# A nanobody against an ABM domain protein from Mycetocola reblochoni

The most distinctive residue of the site was an arginine, a long, charged side chain on an alanine-rich helical face beside a loop and a strand. The target was an ABM domain-containing protein from Mycetocola reblochoni, and the binder a 122-residue nanobody. Every structure and outcome here reflects a computational prediction, not a measurement at the bench.

Target sequence: MTLLSILDIRVPPERVDDLVSRYVGDGVLEASGALTADLAVDDDGSGRVVVTAVWPDRDAYAAWEESPVRTRFAHAIAAAVEGEITASGRTLELVHRS

Starting nanobody: QVQLAESGGGLVQAGGSLRLSCAASGRTFSILRMGWFRQAPGKERDFVAGINADDGSTYYADSVKGRFTITRDNYKNTLYLQMDSLKPEDTAVYYCKGLVDGGRGGDLTHVWGQGTLVTVSS

Predicted starting complex, target first:
């Protein structure tokens, strides 16, 4: 069962570039085991950042959730982004791709 | 479900010292950052000091730098704020705050304590 994950991150608008630079610089999405992943920011200048990823199965996603790579990256984000940071994640069954 | 509880507040004369404690309890996957904030009557809650869990690096508001020291005891899961050379302007309710990685779905949330009152008399 192919999964789509969505992580909705909120930071102060002035910290969006710091967050993006950490994701890109650390290569965390490339290390995750996802089939594909995308990082997007709201085009209205808000502090919203969205990460989406496609996973081959739930086991791949669970391995990422428990991964030391994910844990180290959570600490790296906390250190790099001053101010309020929240994130909320969810998974969906991916039932069609064009 | 992380719960934070502050203690150590009280009345002290200007120039004196206090040590605040913040005990973290409950089920937690990882606390990424902890810190102290304060709120004087009629004012917004202001940042005081913070500590990152990964490397222990600390950071301070300019108004307290050199007078306050933040530390953490990893075994007891307790955050401390040593406050020296206290001024009447330091009078506030002091709050402990934690940034928590829930470990599931990438959730990050903030948790606050109930606050402890510090009164500095002239």

Numbering runs sequentially along each chain, without an antibody scheme. At the start, the binder's CDR1 and CDR2 lay against the target's helix from Ala74 to Ala79, while CDR3 followed the target from Glu84 to Gly89 and reached that arginine, Arg70. Each variant was built on the current lead and compared with it.

## 1. L108S

L108S was predicted to destabilize the complex severely. The binder's Leu108, in CDR3, had rested against the target's Ile85, Thr86 and Ala87, with a main-chain hydrogen bond to Ala87. With serine, no reliable pose emerged, suggesting that a small polar group could not replace the leucine's hydrophobic surface.

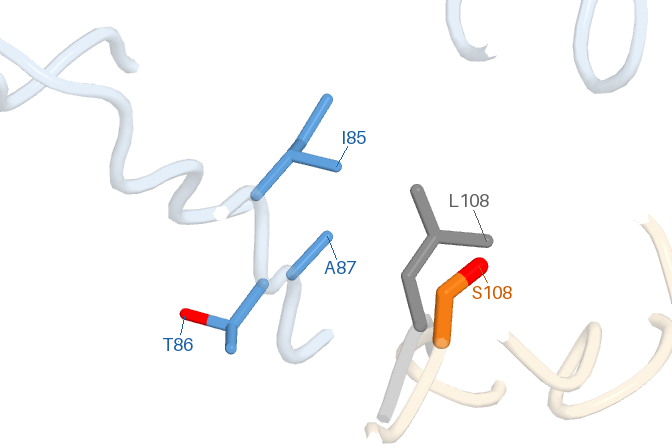
L108S laid onto the earlier design's pose, with the old side chain gray, the new one orange, and the target's Ile85, Thr86 and Ala87 blue. Each close-up shows one of several predicted models, with close polar atoms joined by dashes; the description keeps to bonds found in a majority of the models.

## 2. L108E

Glutamate at the same position, L108E, was also predicted to destabilize the complex greatly, and the nanobody could not be placed with confidence. Glutamate has more reach than serine, but burying its charge beside the target's Ile85 and Ala87 would probably be costly.

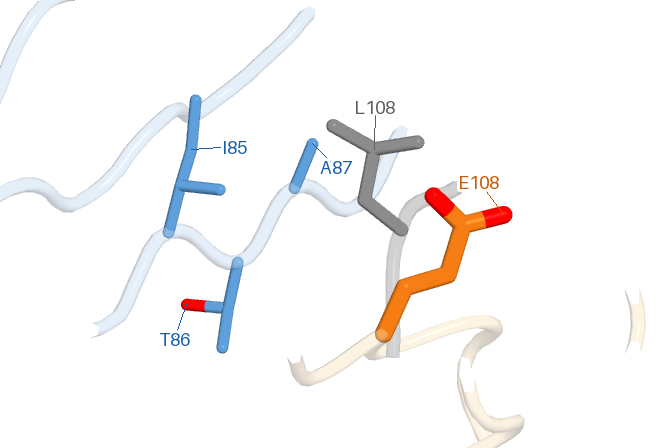
L108E beside the target's Ile85, Thr86 and Ala87.

## 3. L108I

L108I left the predicted stability essentially unchanged. Isoleucine kept the main-chain hydrogen bond and the contact with the target's Ala87, though not those with Ile85 and Thr86. An aliphatic side chain of this size apparently sufficed, but with nothing gained, Leu108 stayed.

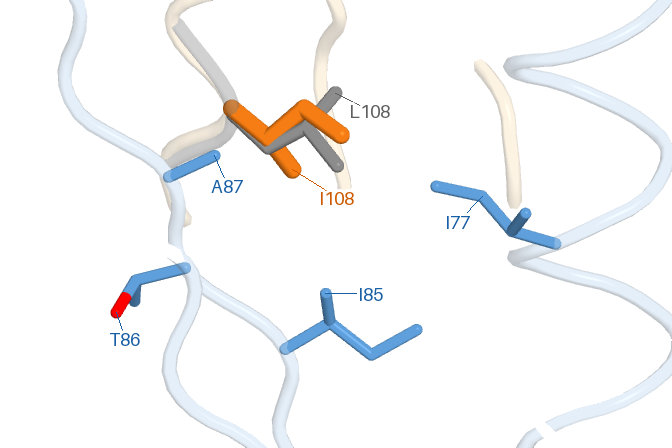
L108I with the target's Ile77, Ile85, Thr86 and Ala87.

## 4. D54W/L108Y

The pair D54W/L108Y was predicted to destabilize the complex strongly. Aromatic rings replaced both CDR2's Asp54, which had touched the target's His75, and Leu108 on the strand, and no dependable pose resulted. Either ring might have been too bulky; their effects could not be separated.

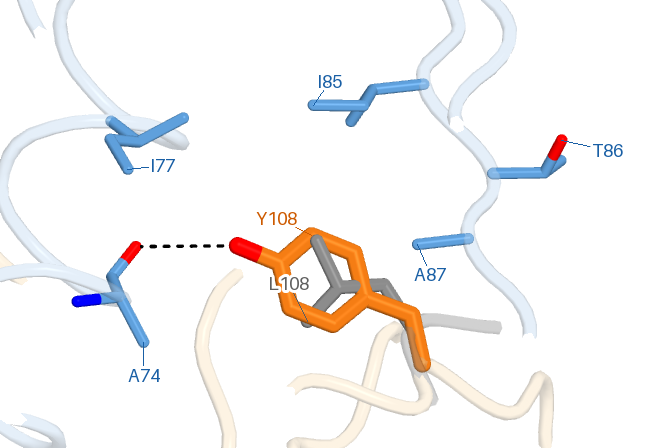
L108Y with the target's Ala74, Ile77, Ile85, Thr86 and Ala87.

## 5. D101F

D101F was predicted to stabilize the complex and became the current lead. In CDR3, Asp101 had formed a salt bridge with the target's Arg70; phenylalanine instead lay against Arg70 and Ala74. An exposed salt bridge often yields little once the cost of shedding water is paid, and covering the arginine and the nearby methyl group with a ring was plausibly worth more.

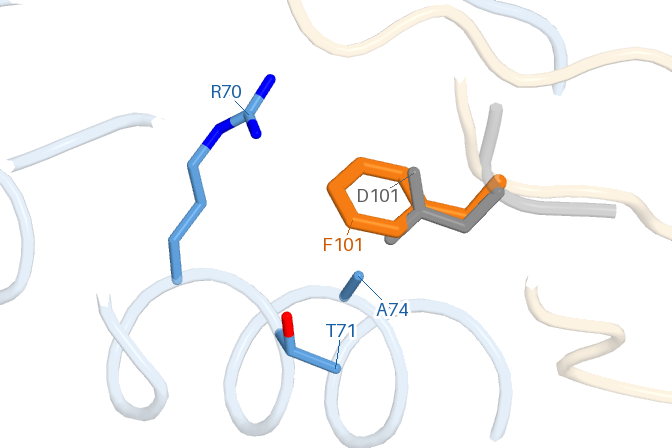
D101F with the target's Arg70, Thr71 and Ala74.

## 6. R104Y

With R104Y, predicted stability hardly moved. The binder's Arg104, in CDR3, had sat near the like charge of the target's Arg58. Tyrosine removed that pairing and lay against the target's Thr91, hydrogen bonding to it. The contacts looked better and did not explain the flat result, and the swap was not kept.

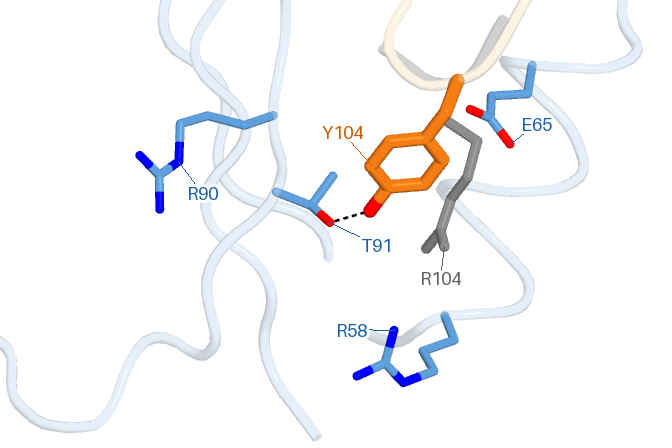
R104Y with the target's Arg58, Glu65, Arg90 and Thr91.

## 7. R33V/G105H

Together, R33V/G105H were predicted to stabilize the complex, and both entered the current lead. In CDR1, Arg33 had hydrogen bonded to the target's backbone at Ala78, Val81 and Gly83; valine simply nestled against Ala78 and Gly83. In CDR3, His105 kept the glycine's backbone hydrogen bond to the target's Glu65 and added contacts with Gly89, Arg90 and Thr91.

Elsewhere, the binder's Tyr59, Leu99 and His110 gained contacts with the target's Glu82, Gly83 and Thr86, respectively, while its Lys97 lost a salt bridge to Glu84. Closer packing seemed to outweigh the lost polar bonds, though this variant alone could credit neither swap.

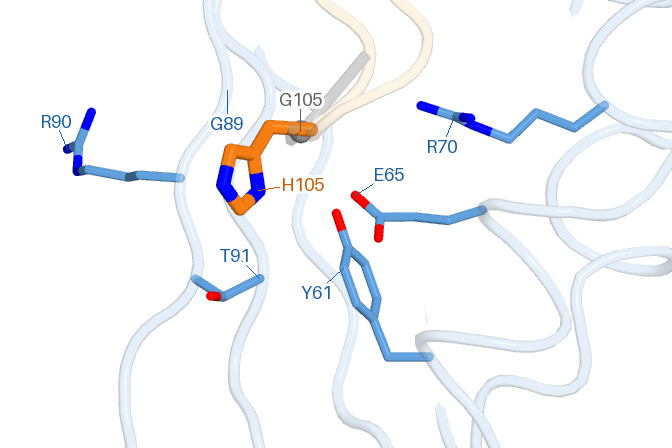
G105H with the target's Tyr61, Glu65, Arg70, Gly89, Arg90 and Thr91.

## 8. D107H

A large destabilization of the complex was predicted for D107H. CDR3's Asp107 had hydrogen bonded to the backbone of the target's Gly89, and with histidine the pose became uncertain. A compact carboxylate is a good acceptor for a backbone amide, and the larger ring may have been unable to reproduce that geometry.

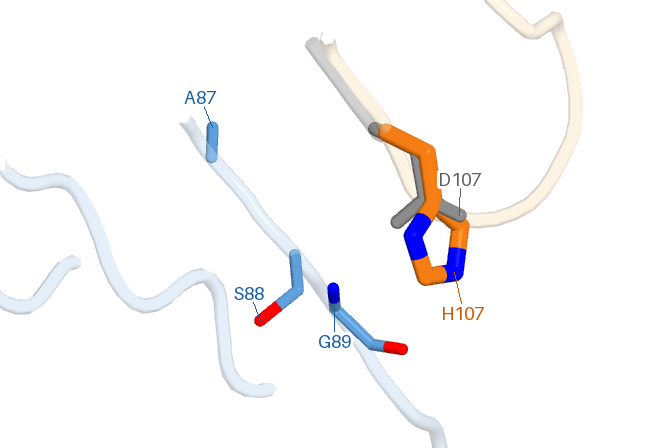
D107H beside the target's Ala87, Ser88 and Gly89.

## 9. N52D

N52D was predicted to destabilize the complex. Asn52, in CDR2, had leaned on the target's Ala79, whereas aspartate only grazed His75 and Ala79. The binder's Val33 also lost the target's Ala78, and Tyr59 lost Glu82. Since the two side chains are nearly the same shape, the new charge beside a nonpolar surface was the likely cause.

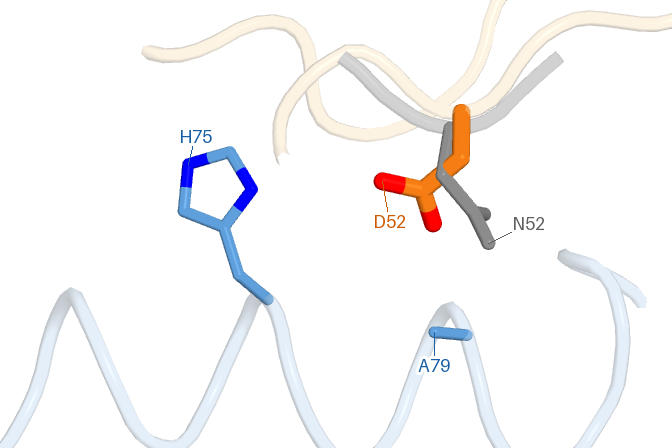
N52D with the target's His75 and Ala79.

## 10. L32Y/D107S

Combining L32Y/D107S was predicted to destabilize the complex sharply. CDR1's Leu32 had fitted against the target's Ala74, His75 and Ala78, and Asp107 had held the backbone of Gly89. With a helix contact and a strand contact altered at once, no trustworthy pose remained, and the loss could not be assigned to either.

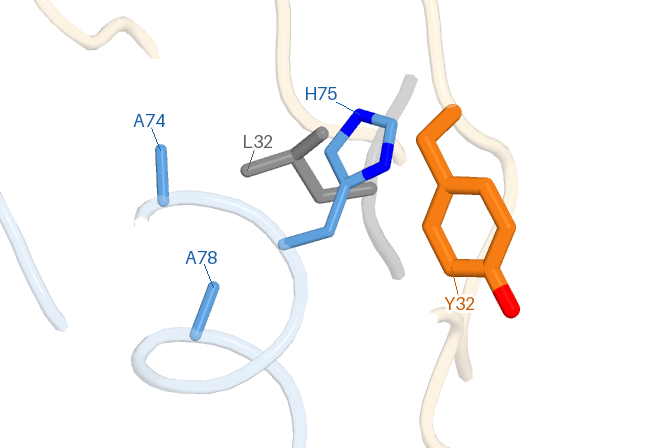
L32Y with the target's Ala74, His75 and Ala78.

## 11. D54Y

For D54Y, the prediction was a less stable complex. Tyrosine extended the aspartate's contact with the target's His75 to Ala76 and Ala79, but the binder's Val33 lost Ala78 and its His110 lost Thr86. The ring may have won its local contacts by nudging the rest of the nanobody out of place.

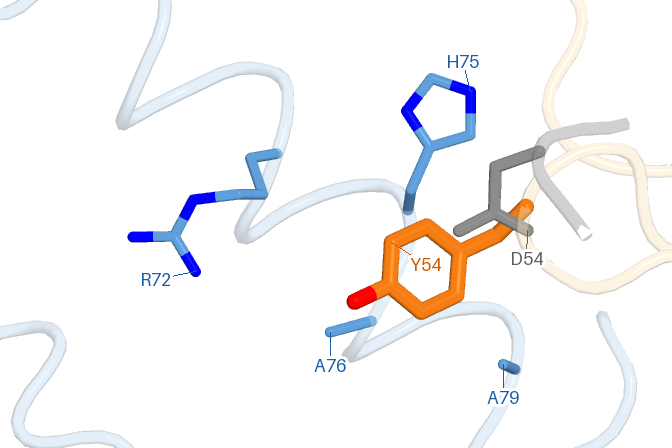
D54Y with the target's Arg72, His75, Ala76 and Ala79.

## 12. N52V/T109D

N52V/T109D was predicted to destabilize the complex substantially. Valine still touched the target's Ala79, and CDR3 position 109 had no persistent target contact before or after. The binder's Phe101 lost a contact with the target's Thr71 that it made in the current lead, but this hardly explained so large a drop, and neither swap was tested alone.

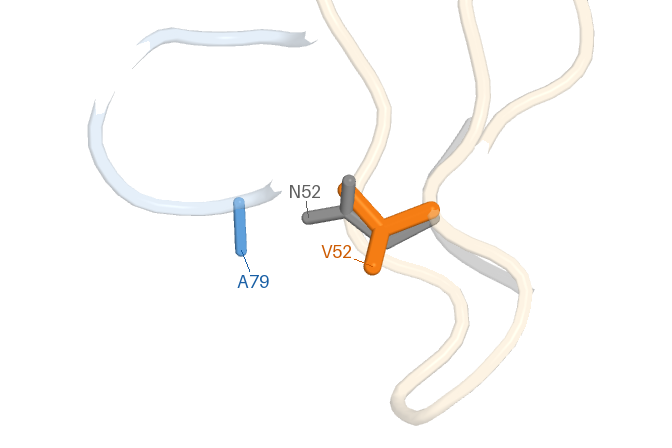
N52V beside the target's Ala79.

## 13. D54L/L108Q

The double swap D54L/L108Q was predicted to destabilize the complex heavily. It put a hydrophobic group where Asp54 had met the target's His75 and a polar one where Leu108 had met Ile85 to Ala87, leaving no credible pose. Glutamine would fit the pattern of serine and glutamate at 108, although Leu54 may have contributed.

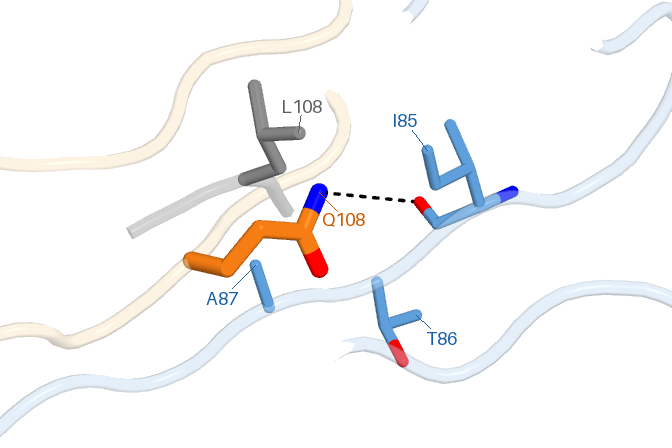
L108Q beside the target's Ile85, Thr86 and Ala87.

## 14. Y59Q/F101A

Y59Q/F101A was predicted to destabilize the complex. In CDR2, glutamine only brushed the target's Glu82, against which Tyr59 had rested. Alanine at 101 kept none of the phenylalanine's contacts with the target's Arg70, Thr71 and Ala74. Both lost rings could have mattered, in unknown proportion.

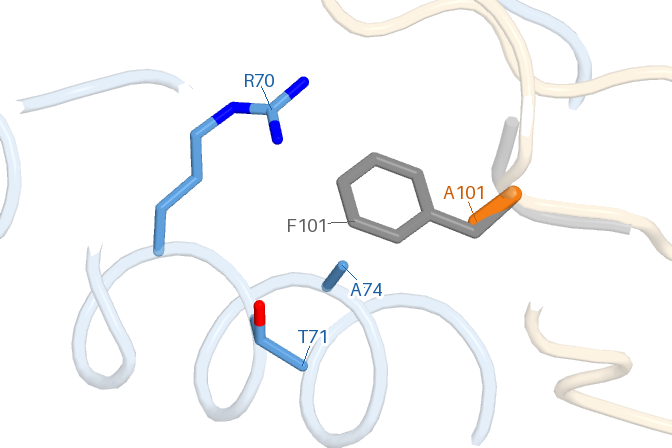
F101A with the target's Arg70, Thr71 and Ala74.

## 15. H105G

The reversion H105G lowered the predicted stability of the complex. Glycine kept the backbone hydrogen bond to the target's Glu65 but gave up the contacts with Gly89, Arg90 and Thr91. Because Val33 stayed, this isolated a benefit from the histidine, probably through its cover of the strand.

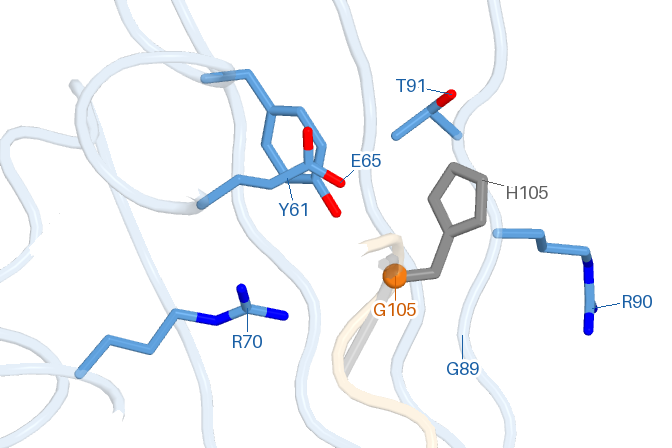
H105G with the target's Tyr61, Glu65, Arg70, Gly89, Arg90 and Thr91.

## 16. V33H/H105R

V33H/H105R was predicted to leave the complex about as stable as before. His33 traded the target's Ala78 for contact and a backbone hydrogen bond with Glu82, keeping Gly83. Arg105 retained the target's Glu65, Gly89 and Arg90 and hydrogen bonded to Thr91, but approached the positive Arg58. Gains and losses may have cancelled, and neither swap was carried forward.

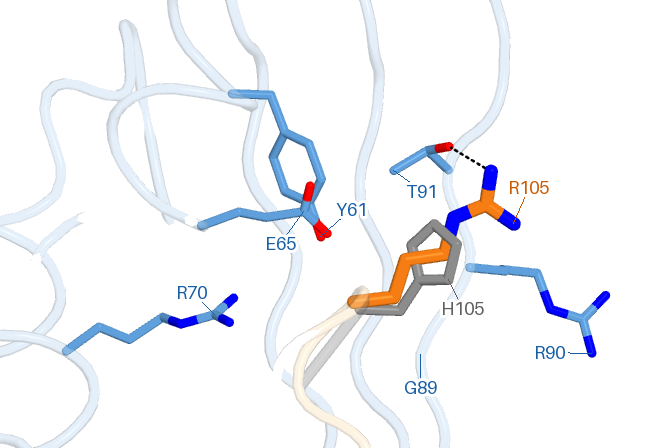
H105R with the target's Tyr61, Glu65, Arg70, Gly89, Arg90 and Thr91.

## 17. F29D

F29D was predicted to stabilize the complex and joined the current lead. Neither side chain at this CDR1 position made lasting contact with the target, and the only contact change was the binder's Phe101 losing the target's Thr71. The contacts did not explain the gain; an effect on loop shape or overall charge was only a guess.

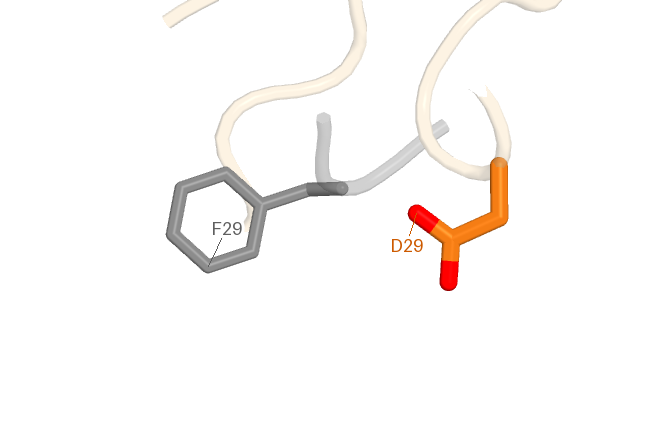
F29D, with the old binder laid onto the new pose and no target residue close enough to be drawn.

## 18. Y59H

Y59H, in CDR2, was predicted to destabilize the complex. Histidine still lay against the target's Glu82, so the contacts offered no clear reason. The smaller, more polar ring may have covered the glutamate less well than tyrosine had.

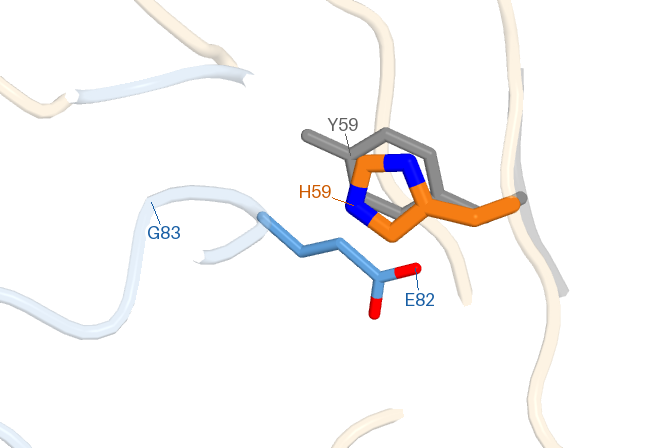
Y59H with the target's Glu82 and Gly83.

## 19. L32Y

On its own, L32Y was predicted to destabilize the complex greatly. Tyrosine kept only the target's His75, losing Ala74 and Ala78, and the binder's Val33, Leu99 and Phe101 lost Ala78, Gly83 and Arg70, respectively. The ring was probably too large to seat against the helix. This swap could thus have accounted for variant 10, leaving D107S unresolved.

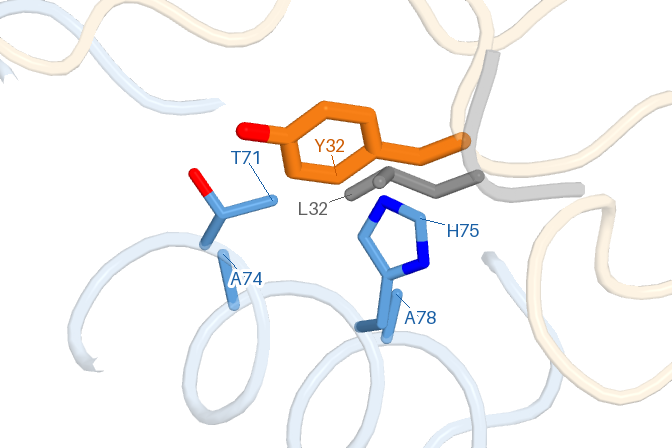
L32Y with the target's Thr71, Ala74, His75 and Ala78.

## The final design

The best design overall was variant 17, carrying F29D/R33V/D101F/G105H. It was predicted to form a far more stable complex than the starting nanobody, with a confidently modelled interface that also included a backbone hydrogen bond from the binder's Gly103 to the target's Arg70.

Final nanobody: QVQLAESGGGLVQAGGSLRLSCAASGRTDSILVMGWFRQAPGKERDFVAGINADDGSTYYADSVKGRFTITRDNYKNTLYLQMDSLKPEDTAVYYCKGLVFGGRHGDLTHVWGQGTLVTVSS

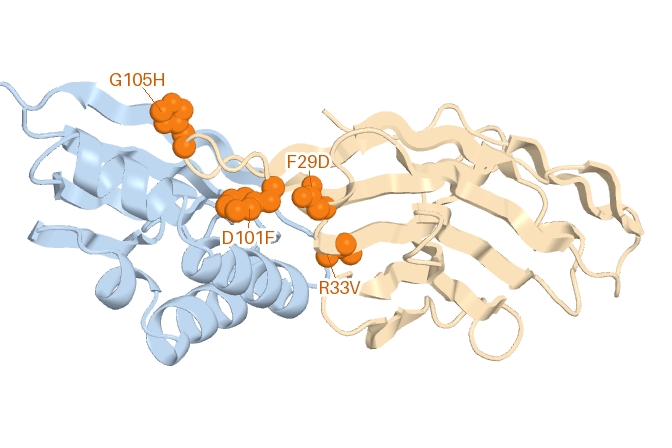
The whole final complex, with the target pale blue, the binder pale orange, and side chains that differ from the start as orange spheres.

## What this target wants from a binder

Along the target's strand, the predictions favored leucine or isoleucine at binder position 108, main-chain bonded to Ala87, and aspartate at 107 for the backbone of Gly89. At 105 they preferred histidine to glycine for covering Gly89 to Thr91; arginine was tolerated alongside His33.

On the helical face, they favored leucine at binder position 32 against the target's Ala74, His75 and Ala78, phenylalanine at 101 over Arg70, neutral asparagine at 52 beside Ala79, and aspartate at 54 beside His75. In the target's loop, Glu82 was best served by the binder's Tyr59. Val33 fitted against Ala78 and Gly83 but was never tested alone, and Asp29 helped for no visible reason.

The predictions argued against polar or charged side chains at 108, histidine at 107 or 59, a negative charge at 52, and tyrosine at 32 or 54. Extra contacts alone were no guarantee: the favored side chains added or kept close packing while leaving the rest of the nanobody seated on both helix and strand.